# Mutating a nanobody against the SMI1-KNR4 cell-wall protein

The target was the SMI1-KNR4 cell-wall protein from Burkholderiales.

Target sequence: MPSIRDLAEKHPELLRGDRKETEDRLSAVEKALDVRLPPDVRWLLLECGYGAVHAVSNIQQSIDDTFRFRASAGLDPRYVVLDDKGDAGVVLLDTSDESGPVVWADWRSAGLLHTGTGDSELFKSFSAWVEDRILDLGDE

Starting nanobody, numbered sequentially: QVQLVESGGGLVRTGGSLRLSCAASGSGLDTVVTKWYRQAPGLQREWIATISSKGAVVYASSVEGRFTGSRENEETVYLYLNNLEPEDTAVYYCEVYNYRLAEDYWGQGTQVTVSS

In silico complex, binder last:
């Protein structure tokens, strides 16, 4: 399975953006949300930033969206919202696992992930999620 | 610098209510998370609620249903304490964390005393 570094080397035009995060900024996000970001998420944002692949939409929006889902949907605090796609679902990072699994769930299911009910798709690592996003952009 | 003032504490009988406020002044307050804690004598500080920059509120299970948090504006949040019991007696603190500036501010606390 390709690493996040392998993916960035292979697809720099898709993963590397104009704006990168800083260590201090990521630590501030971790403190605000009371989580630890998985290493591959941290690496991507520090080294590549916000590329065309859109694996993480906006770290400030992630803070607001995460609190909104925690408050309104009962989202387990281990999750961080990477992207709220509205009716197309919500993309959730599991920060309790160092590999950074990602769940793409129906927004109604965001508070039910622990029950195994609802409509969702699991990506077993953050690199698997990023690879999926690369393939999606390459289709057509 | 951010100036942070808590207020609204006092003495109240069992079953009573209070409104606490946490007022911050300064710049950049649109990117803050405000947290309420309490500390009773001889005990560890306890997180009780978090209020996001957009007014979303998350509660500790120990207070959910009795306490209500709200954000008035970028500078001010409230914590409504309802159906108070003697076990709620504590100093209540707010923490304002500006996640854009990585700046962390604490108030000096406001005393809440619930008598039987």
């Amino acid at each position: 399975m390709p690493s996040i570094r392998d993916l960035a080397e292979k697809h720099p035009e898709l993963l590397r953006g104009d704006r990168k995060e800083t260590e201090d900024r990521l630590s501030a996000v971790e403190k605000a949300l009371d989580v630890r970001l998985p290493p591959d998420v941290r690496w991507l944002l520090l080294e590549c930033g916000y590329g065309a692949v859109h694996a993480v939409s906006n770290i400030q929006q992630s803070i607001d969206d995460t609190f909104r889902f925690r408050a309104s949907a009962g989202l387990d605090p281990r999750y961080v919202v990477l992207d709220d796609k509205g009716d197309a679902g919500v993309v959730l990072l599991d920060t309790s696992d160092e590999s950074g699994p990602v769940v793409w769930a129906d927004w109604r299911s965001a508070g039910l992930l622990h029950t195994g009910t609802g409509d969702s798709e699991l990506f077993k690592s953050f690199s698997a999620w990023v690879e999926d996003r690369i393939l999606d952009l390459g289709d057509e | 610098q951010v100036q942070l003032v808590e207020s609204g504490g006092g003495l109240v009988r069992t079953g009573g209510s209070l409104r606490l406020s946490c007022a911050a002044s300064g710049s950049g307050l649109d990117t803050v998370v405000t947290k309420w804690y309490r500390q009773a004598p001889g005990l560890q500080r306890e997180w009780i609620a978090t209020i996001s920059s957009k007014g979303a509120v998350v509660y500790a299970s120990s207070v959910e249903g009795r306490f209500t948090g709200s954000r008035e504006n970028e500078e001010t949040v409230y914590l409504y304490l309802n159906n108070l019991e003697p076990e709620d007696t504590a100093v209540y603190y707010c923490e304002v964390y500006n996640y854009r500036l990585a700046e962390d501010y604490w108030g000096q606390g406001t005393q809440v005393t619930v008598s039987s």

All structures and binding changes described here were computed predictions, not measurements.

## Round 1: S53H/K54R

Predicted affinity following S53H/K54R turned out far lower than for the starting design, which remained the baseline. In the nanobody's CDR2, Ser53 had hydrogen-bonded to target Asp64 while Lys54 lay against the same residue. The mutant could not be placed reliably on the target. A histidine ring may not fit where a small hydroxyl did, but the two mutations were not separated.

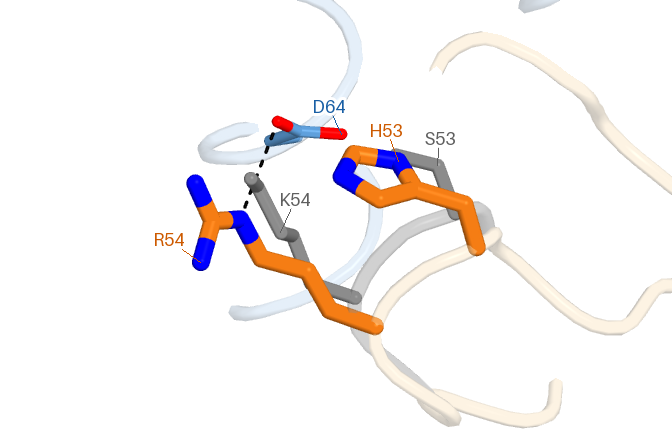
S53H/K54R beside target Asp64, with old side chains in gray, new ones in orange and target residues in blue. Only one of the repeated predictions is pictured each time, with dashes for its possible hydrogen bonds; the description keeps to bonds found in a majority of the models.

## Round 2: V33M/Y97R

V33M/Y97R was predicted to be highly detrimental to binding. Val33 in CDR1 had touched target Phe67, and Tyr97 in CDR3 had covered target Ala28, Lys31 and Ala32. No dependable complex emerged. Either the longer methionine or the exchange of a ring for a charged chain could have disturbed this largely nonpolar packing.

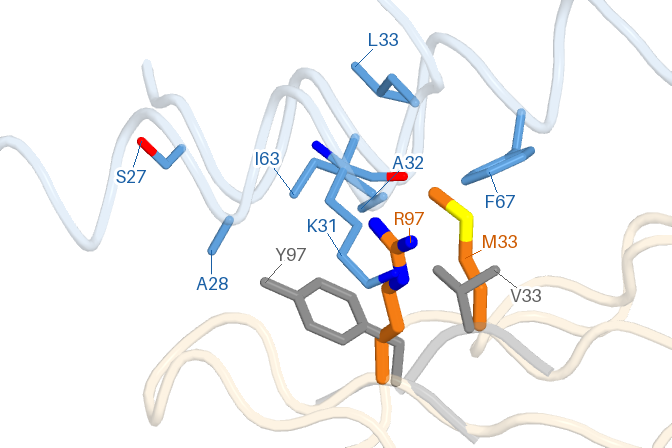
V33M/Y97R overlaid on the baseline pose, near target Ala28, Lys31, Ala32 and Phe67.

## Round 3: L101I

With L101I, modelled binding stayed about where it was, and the mutation was not kept. Neither leucine nor isoleucine at this CDR3 position made lasting contact with the target, so moving the side chain's branch point probably mattered little.

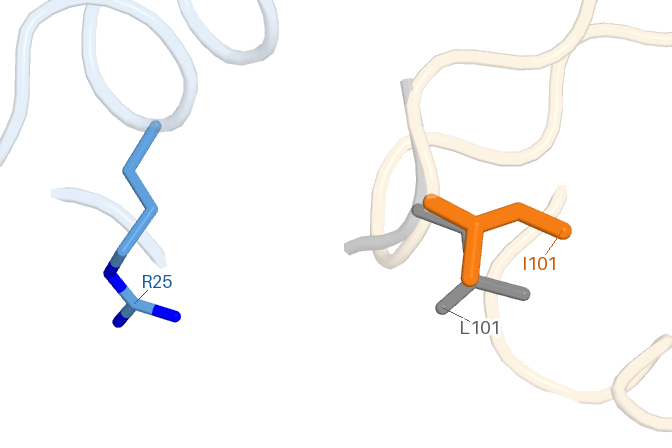
L101I shown with target Arg25.

## Round 4: T50R/V57G

Computed affinity after T50R/V57G came out much lower. In CDR2, Thr50 had rested against target Phe67, while Val57 only grazed target Ala71. The mutant's binding geometry was uncertain. Arginine may have crowded the phenyl ring, or glycine may have loosened the nanobody's backbone.

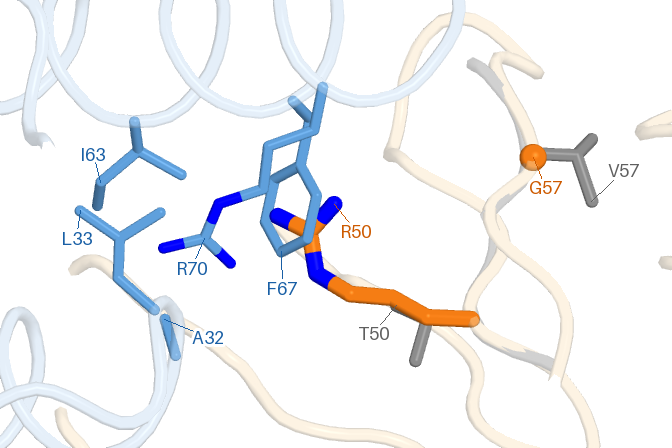
T50R/V57G overlaid on the baseline pose, near target Ile63, Phe67 and Arg70.

## Round 5: V33Y/Y97N

V33Y/Y97N was expected to harm binding severely. It replaced the nanobody's Val33, beside target Phe67, and its Tyr97, over target Ala28, Lys31 and Ala32, and left no trustworthy arrangement to inspect. Added bulk at the first site and lost nonpolar surface at the second were both plausible causes.

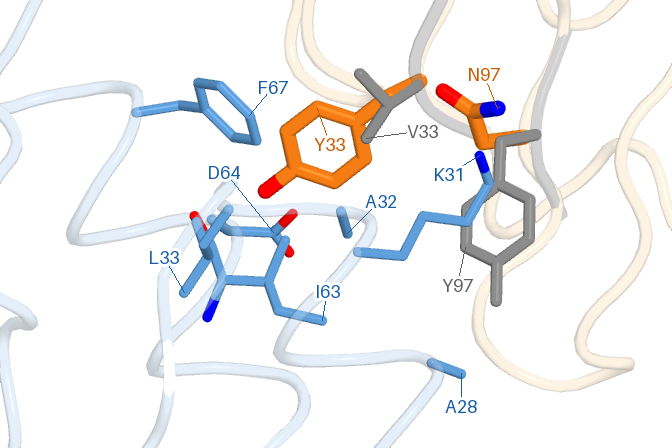
V33Y/Y97N overlaid on the baseline pose, near target Ala28, Lys31, Ala32 and Phe67.

## Round 6: T31Y/R100E

Predicted binding went up with T31Y/R100E, and both mutations entered the baseline. Arg100 in CDR3 had made no stable contact, whereas Glu100 formed a salt bridge with target Arg25 and a hydrogen bond with target Gln60. Position 31 in CDR1 had no consistent partner before or after. Charge complementarity was thus the likelier explanation, although neither mutation was tried alone.

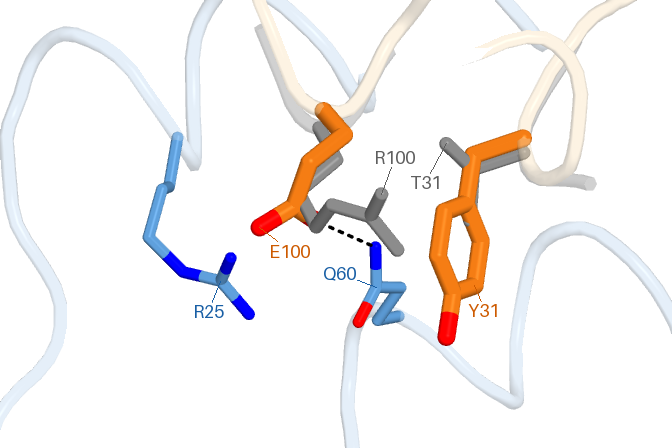
T31Y/R100E shown with target Arg25 and Gln60.

## Round 7: Y97P

Modelled affinity following Y97P proved far lower than that of the new baseline. The nanobody's tyrosine had spanned target Ala28, Lys31 and Ala32, and the proline variant found no convincing position. Proline offers little reach and restricts the backbone, so it may have both uncovered this patch and distorted CDR3.

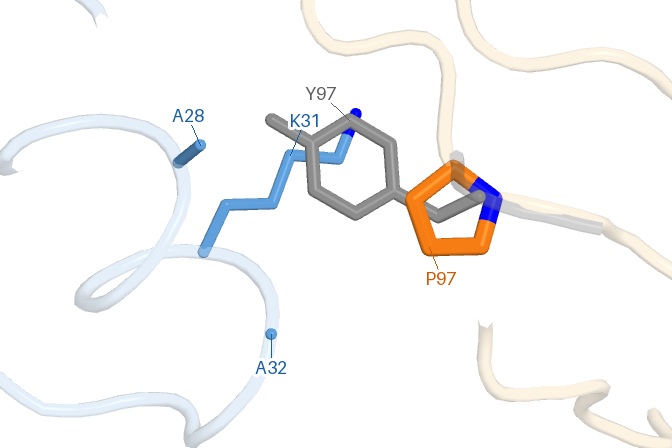
Y97P overlaid on the baseline pose, near target Ala28, Lys31 and Ala32.

## Round 8: T34W/Y97F

T34W/Y97F was predicted to be roughly neutral for binding and was not carried forward. The nanobody's Phe97 kept the tyrosine's contacts with target Ala28, Lys31 and Ala32, suggesting that the hydroxyl was dispensable. In CDR1, neither Thr34 nor Trp34 engaged the target steadily. Neighbouring Val33 gained a contact with target Ala32, without evident net benefit.

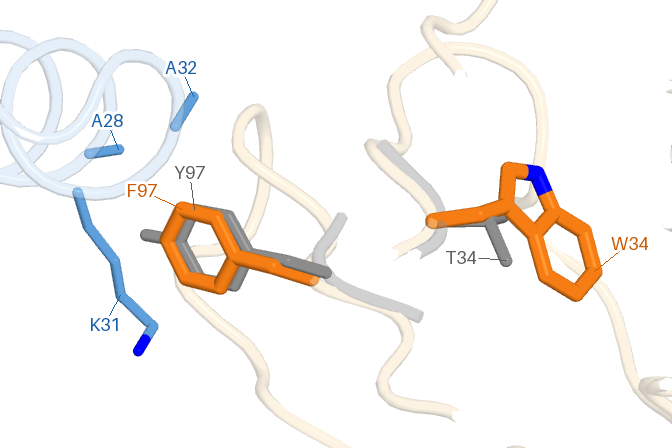
T34W/Y97F shown with target Ala28, Lys31 and Ala32.

## Round 9: Y97W/D104Y

Computed binding dropped sharply with Y97W/D104Y. In CDR3, Asp104 had leaned on target Lys31 and formed a salt bridge with it, while Tyr97 touched that lysine and the flanking alanines. The new contacts could not be established. Tyrosine cannot supply aspartate's charge, and tryptophan may have been too large for the ring's site.

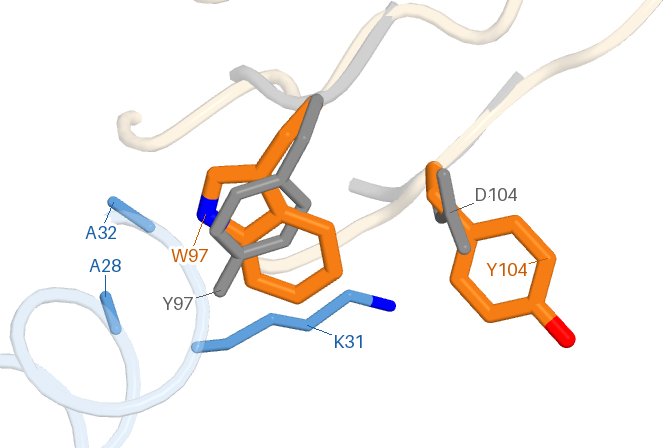
Y97W/D104Y overlaid on the baseline pose, near target Ala28, Lys31 and Ala32.

## Round 10: V33Y/Y97E

Expected affinity after V33Y/Y97E was much lower. The packing of nanobody Val33 against target Phe67, and of nanobody Tyr97 against target Ala28, Lys31 and Ala32, gave way to an ill-defined complex. Glutamate might in principle pair with the lysine, but any such attraction apparently failed to offset losing the ring, enlarging residue 33, or both.

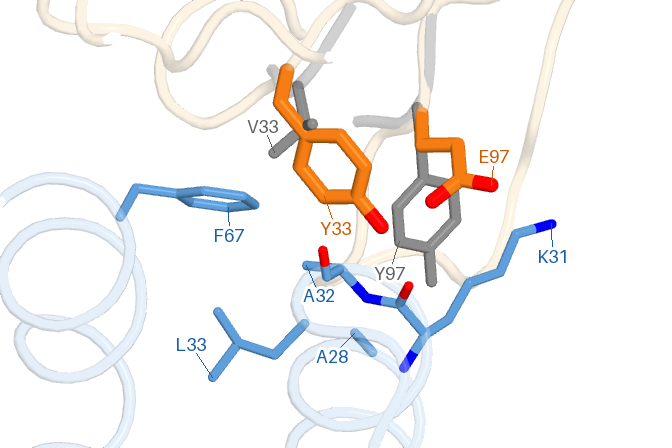
V33Y/Y97E overlaid on the baseline pose, near target Ala28, Lys31, Ala32 and Phe67.

## Round 11: Y97K

Y97K was modelled as strongly detrimental to binding, and the mutant had no reliable placement. Lysine would bring a flexible, positive chain to where the nanobody's ring had met target Ala28, Lys31 and Ala32. Poorer packing and repulsion from Lys31 may both have contributed.

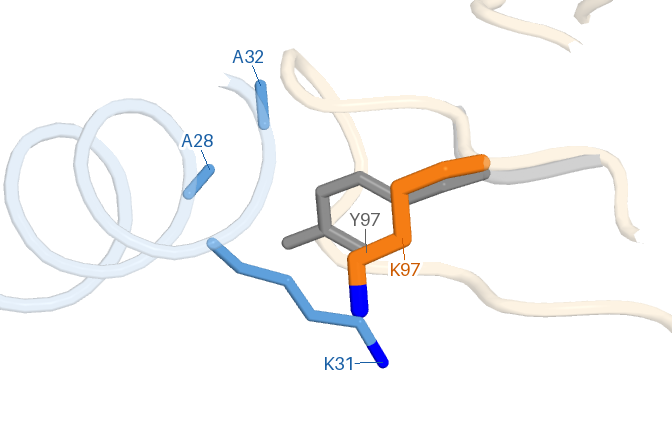
Y97K overlaid on the baseline pose, near target Ala28, Lys31 and Ala32.

## Round 12: A102I

Predicted binding rose with A102I, which joined T31Y/R100E in the baseline. Ala102 in CDR3 had lacked any persistent contact, but Ile102 reached target Asp24 and Ala28, one helical turn apart. The larger, branched side chain probably extended the packing surface along the helix that the nanobody's Tyr97 already touched.

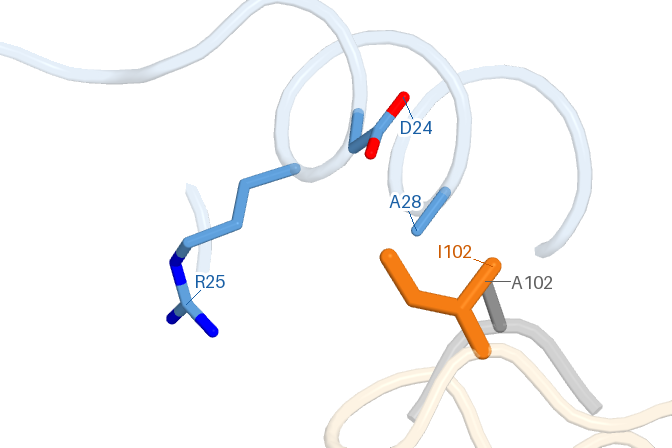
A102I shown with target Asp24, Arg25 and Ala28.

## Round 13: K35H/Y97I

Computed affinity following K35H/Y97I turned out far lower. The nanobody's Lys35 had only brushed target Lys31 and Ala32, both of which its Tyr97 covered along with target Ala28. The mutant yielded no credible binding mode. Isoleucine is hydrophobic but lacks a flat face, so shape may have mattered, though the histidine could also have been responsible.

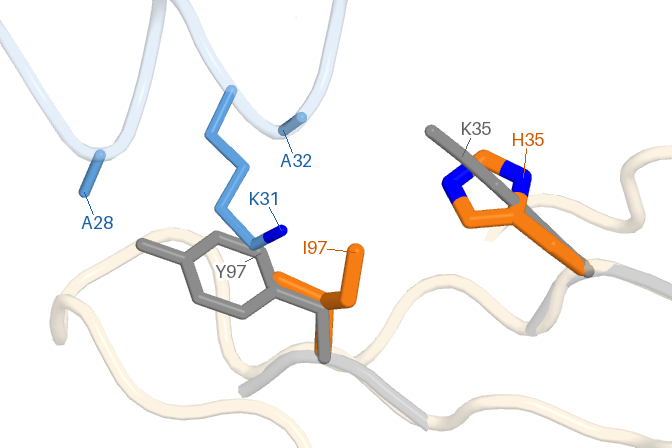
K35H/Y97I overlaid on the baseline pose, near target Ala28, Lys31 and Ala32.

## Round 14: Y97R

Y97R alone was predicted to be very damaging to binding. No well-defined interface replaced the nanobody tyrosine's contacts with target Ala28, Lys31 and Ala32. Like lysine, arginine probably matched this alanine-rich, positively charged patch poorly. It could therefore have accounted for the loss in round 2, leaving the effect of V33M unknown.

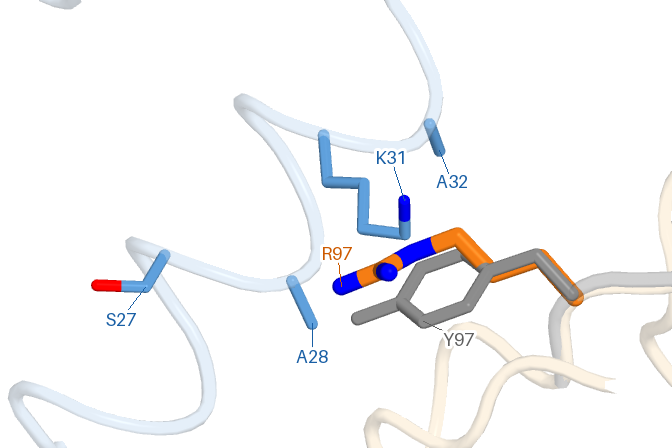
Y97R overlaid on the baseline pose, near target Ser27, Ala28, Lys31 and Ala32.

## Round 15: T50V/Y97F

Modelled binding went up with T50V/Y97F, and both mutations were kept. The nanobody's Val50 met target Phe67 as threonine had, and its Phe97 still covered target Ala28, Lys31 and Ala32. Tyr99 in CDR3 lost its contact with target Ala32.

No new contact explained the gain, but each mutation removed a hydroxyl, which may have lowered the cost of burial against nonpolar surfaces. The neutral result in round 8 pointed toward T50V, though only tentatively, since Y97F had there been paired with T34W on an earlier baseline.

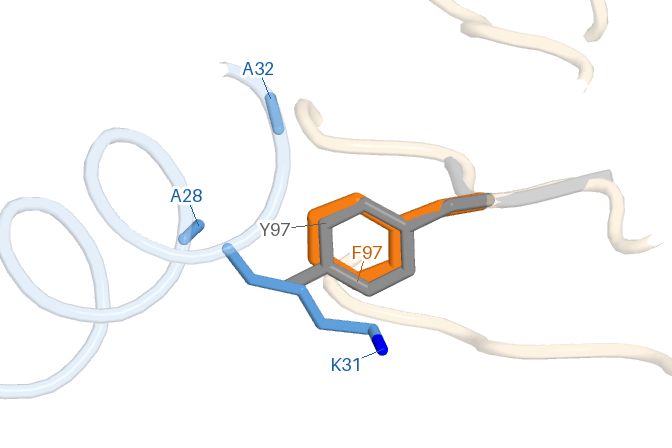
Y97F shown with target Ala28, Lys31 and Ala32.

## The combination T31Y/T50V/Y97F/R100E/A102I

The design from round 15 was the best overall, with a confidently modelled interface and far better predicted binding than the start.

Final nanobody: QVQLVESGGGLVRTGGSLRLSCAASGSGLDYVVTKWYRQAPGLQREWIAVISSKGAVVYASSVEGRFTGSRENEETVYLYLNNLEPEDTAVYYCEVFNYELIEDYWGQGTQVTVSS

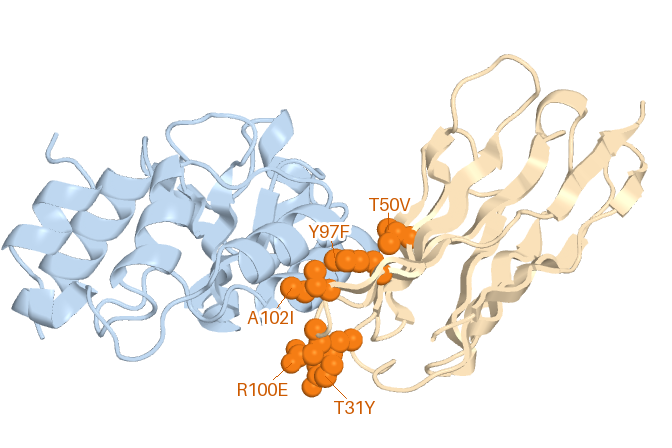
The whole final complex, with the target in pale blue, the nanobody in pale orange and side chains that differ from the start as orange spheres.

## What the target favored

The predictions favored a nanobody that covered two helical patches. At target Ala28, Lys31 and Ala32, they preferred phenylalanine or tyrosine at nanobody position 97, with Ile102 extending the packing to target Asp24. Target Lys31 was held by salt bridges from the nanobody's Glu95 and Asp104, and its backbone accepted a hydrogen bond from nanobody Lys35.

At the second patch, target Phe67 was surrounded by compact nanobody residues (Val33, Val50, Ser52 and Ala56), while nanobody Val58 rested on target Arg70 and Ala71. Target Asp64 took hydrogen bonds from the nanobody's Ser53 and Tyr99, with Lys54 alongside. Tyr99 also lay against target Gln60 and Ile63. The adjacent Glu100 hydrogen-bonded to Gln60, although its earlier salt bridge to target Arg25 was not among the final contacts.

The predictions argued most directly against proline, lysine or arginine at nanobody position 97. Bulkier residues at 33, 50 and 53, and loss of the acid at 104, also warranted caution, though these fared badly only as parts of double mutations. The favored binder kept a six-membered aromatic ring over the target's alanines, small side chains around its Phe67 and acidic partners for its Lys31.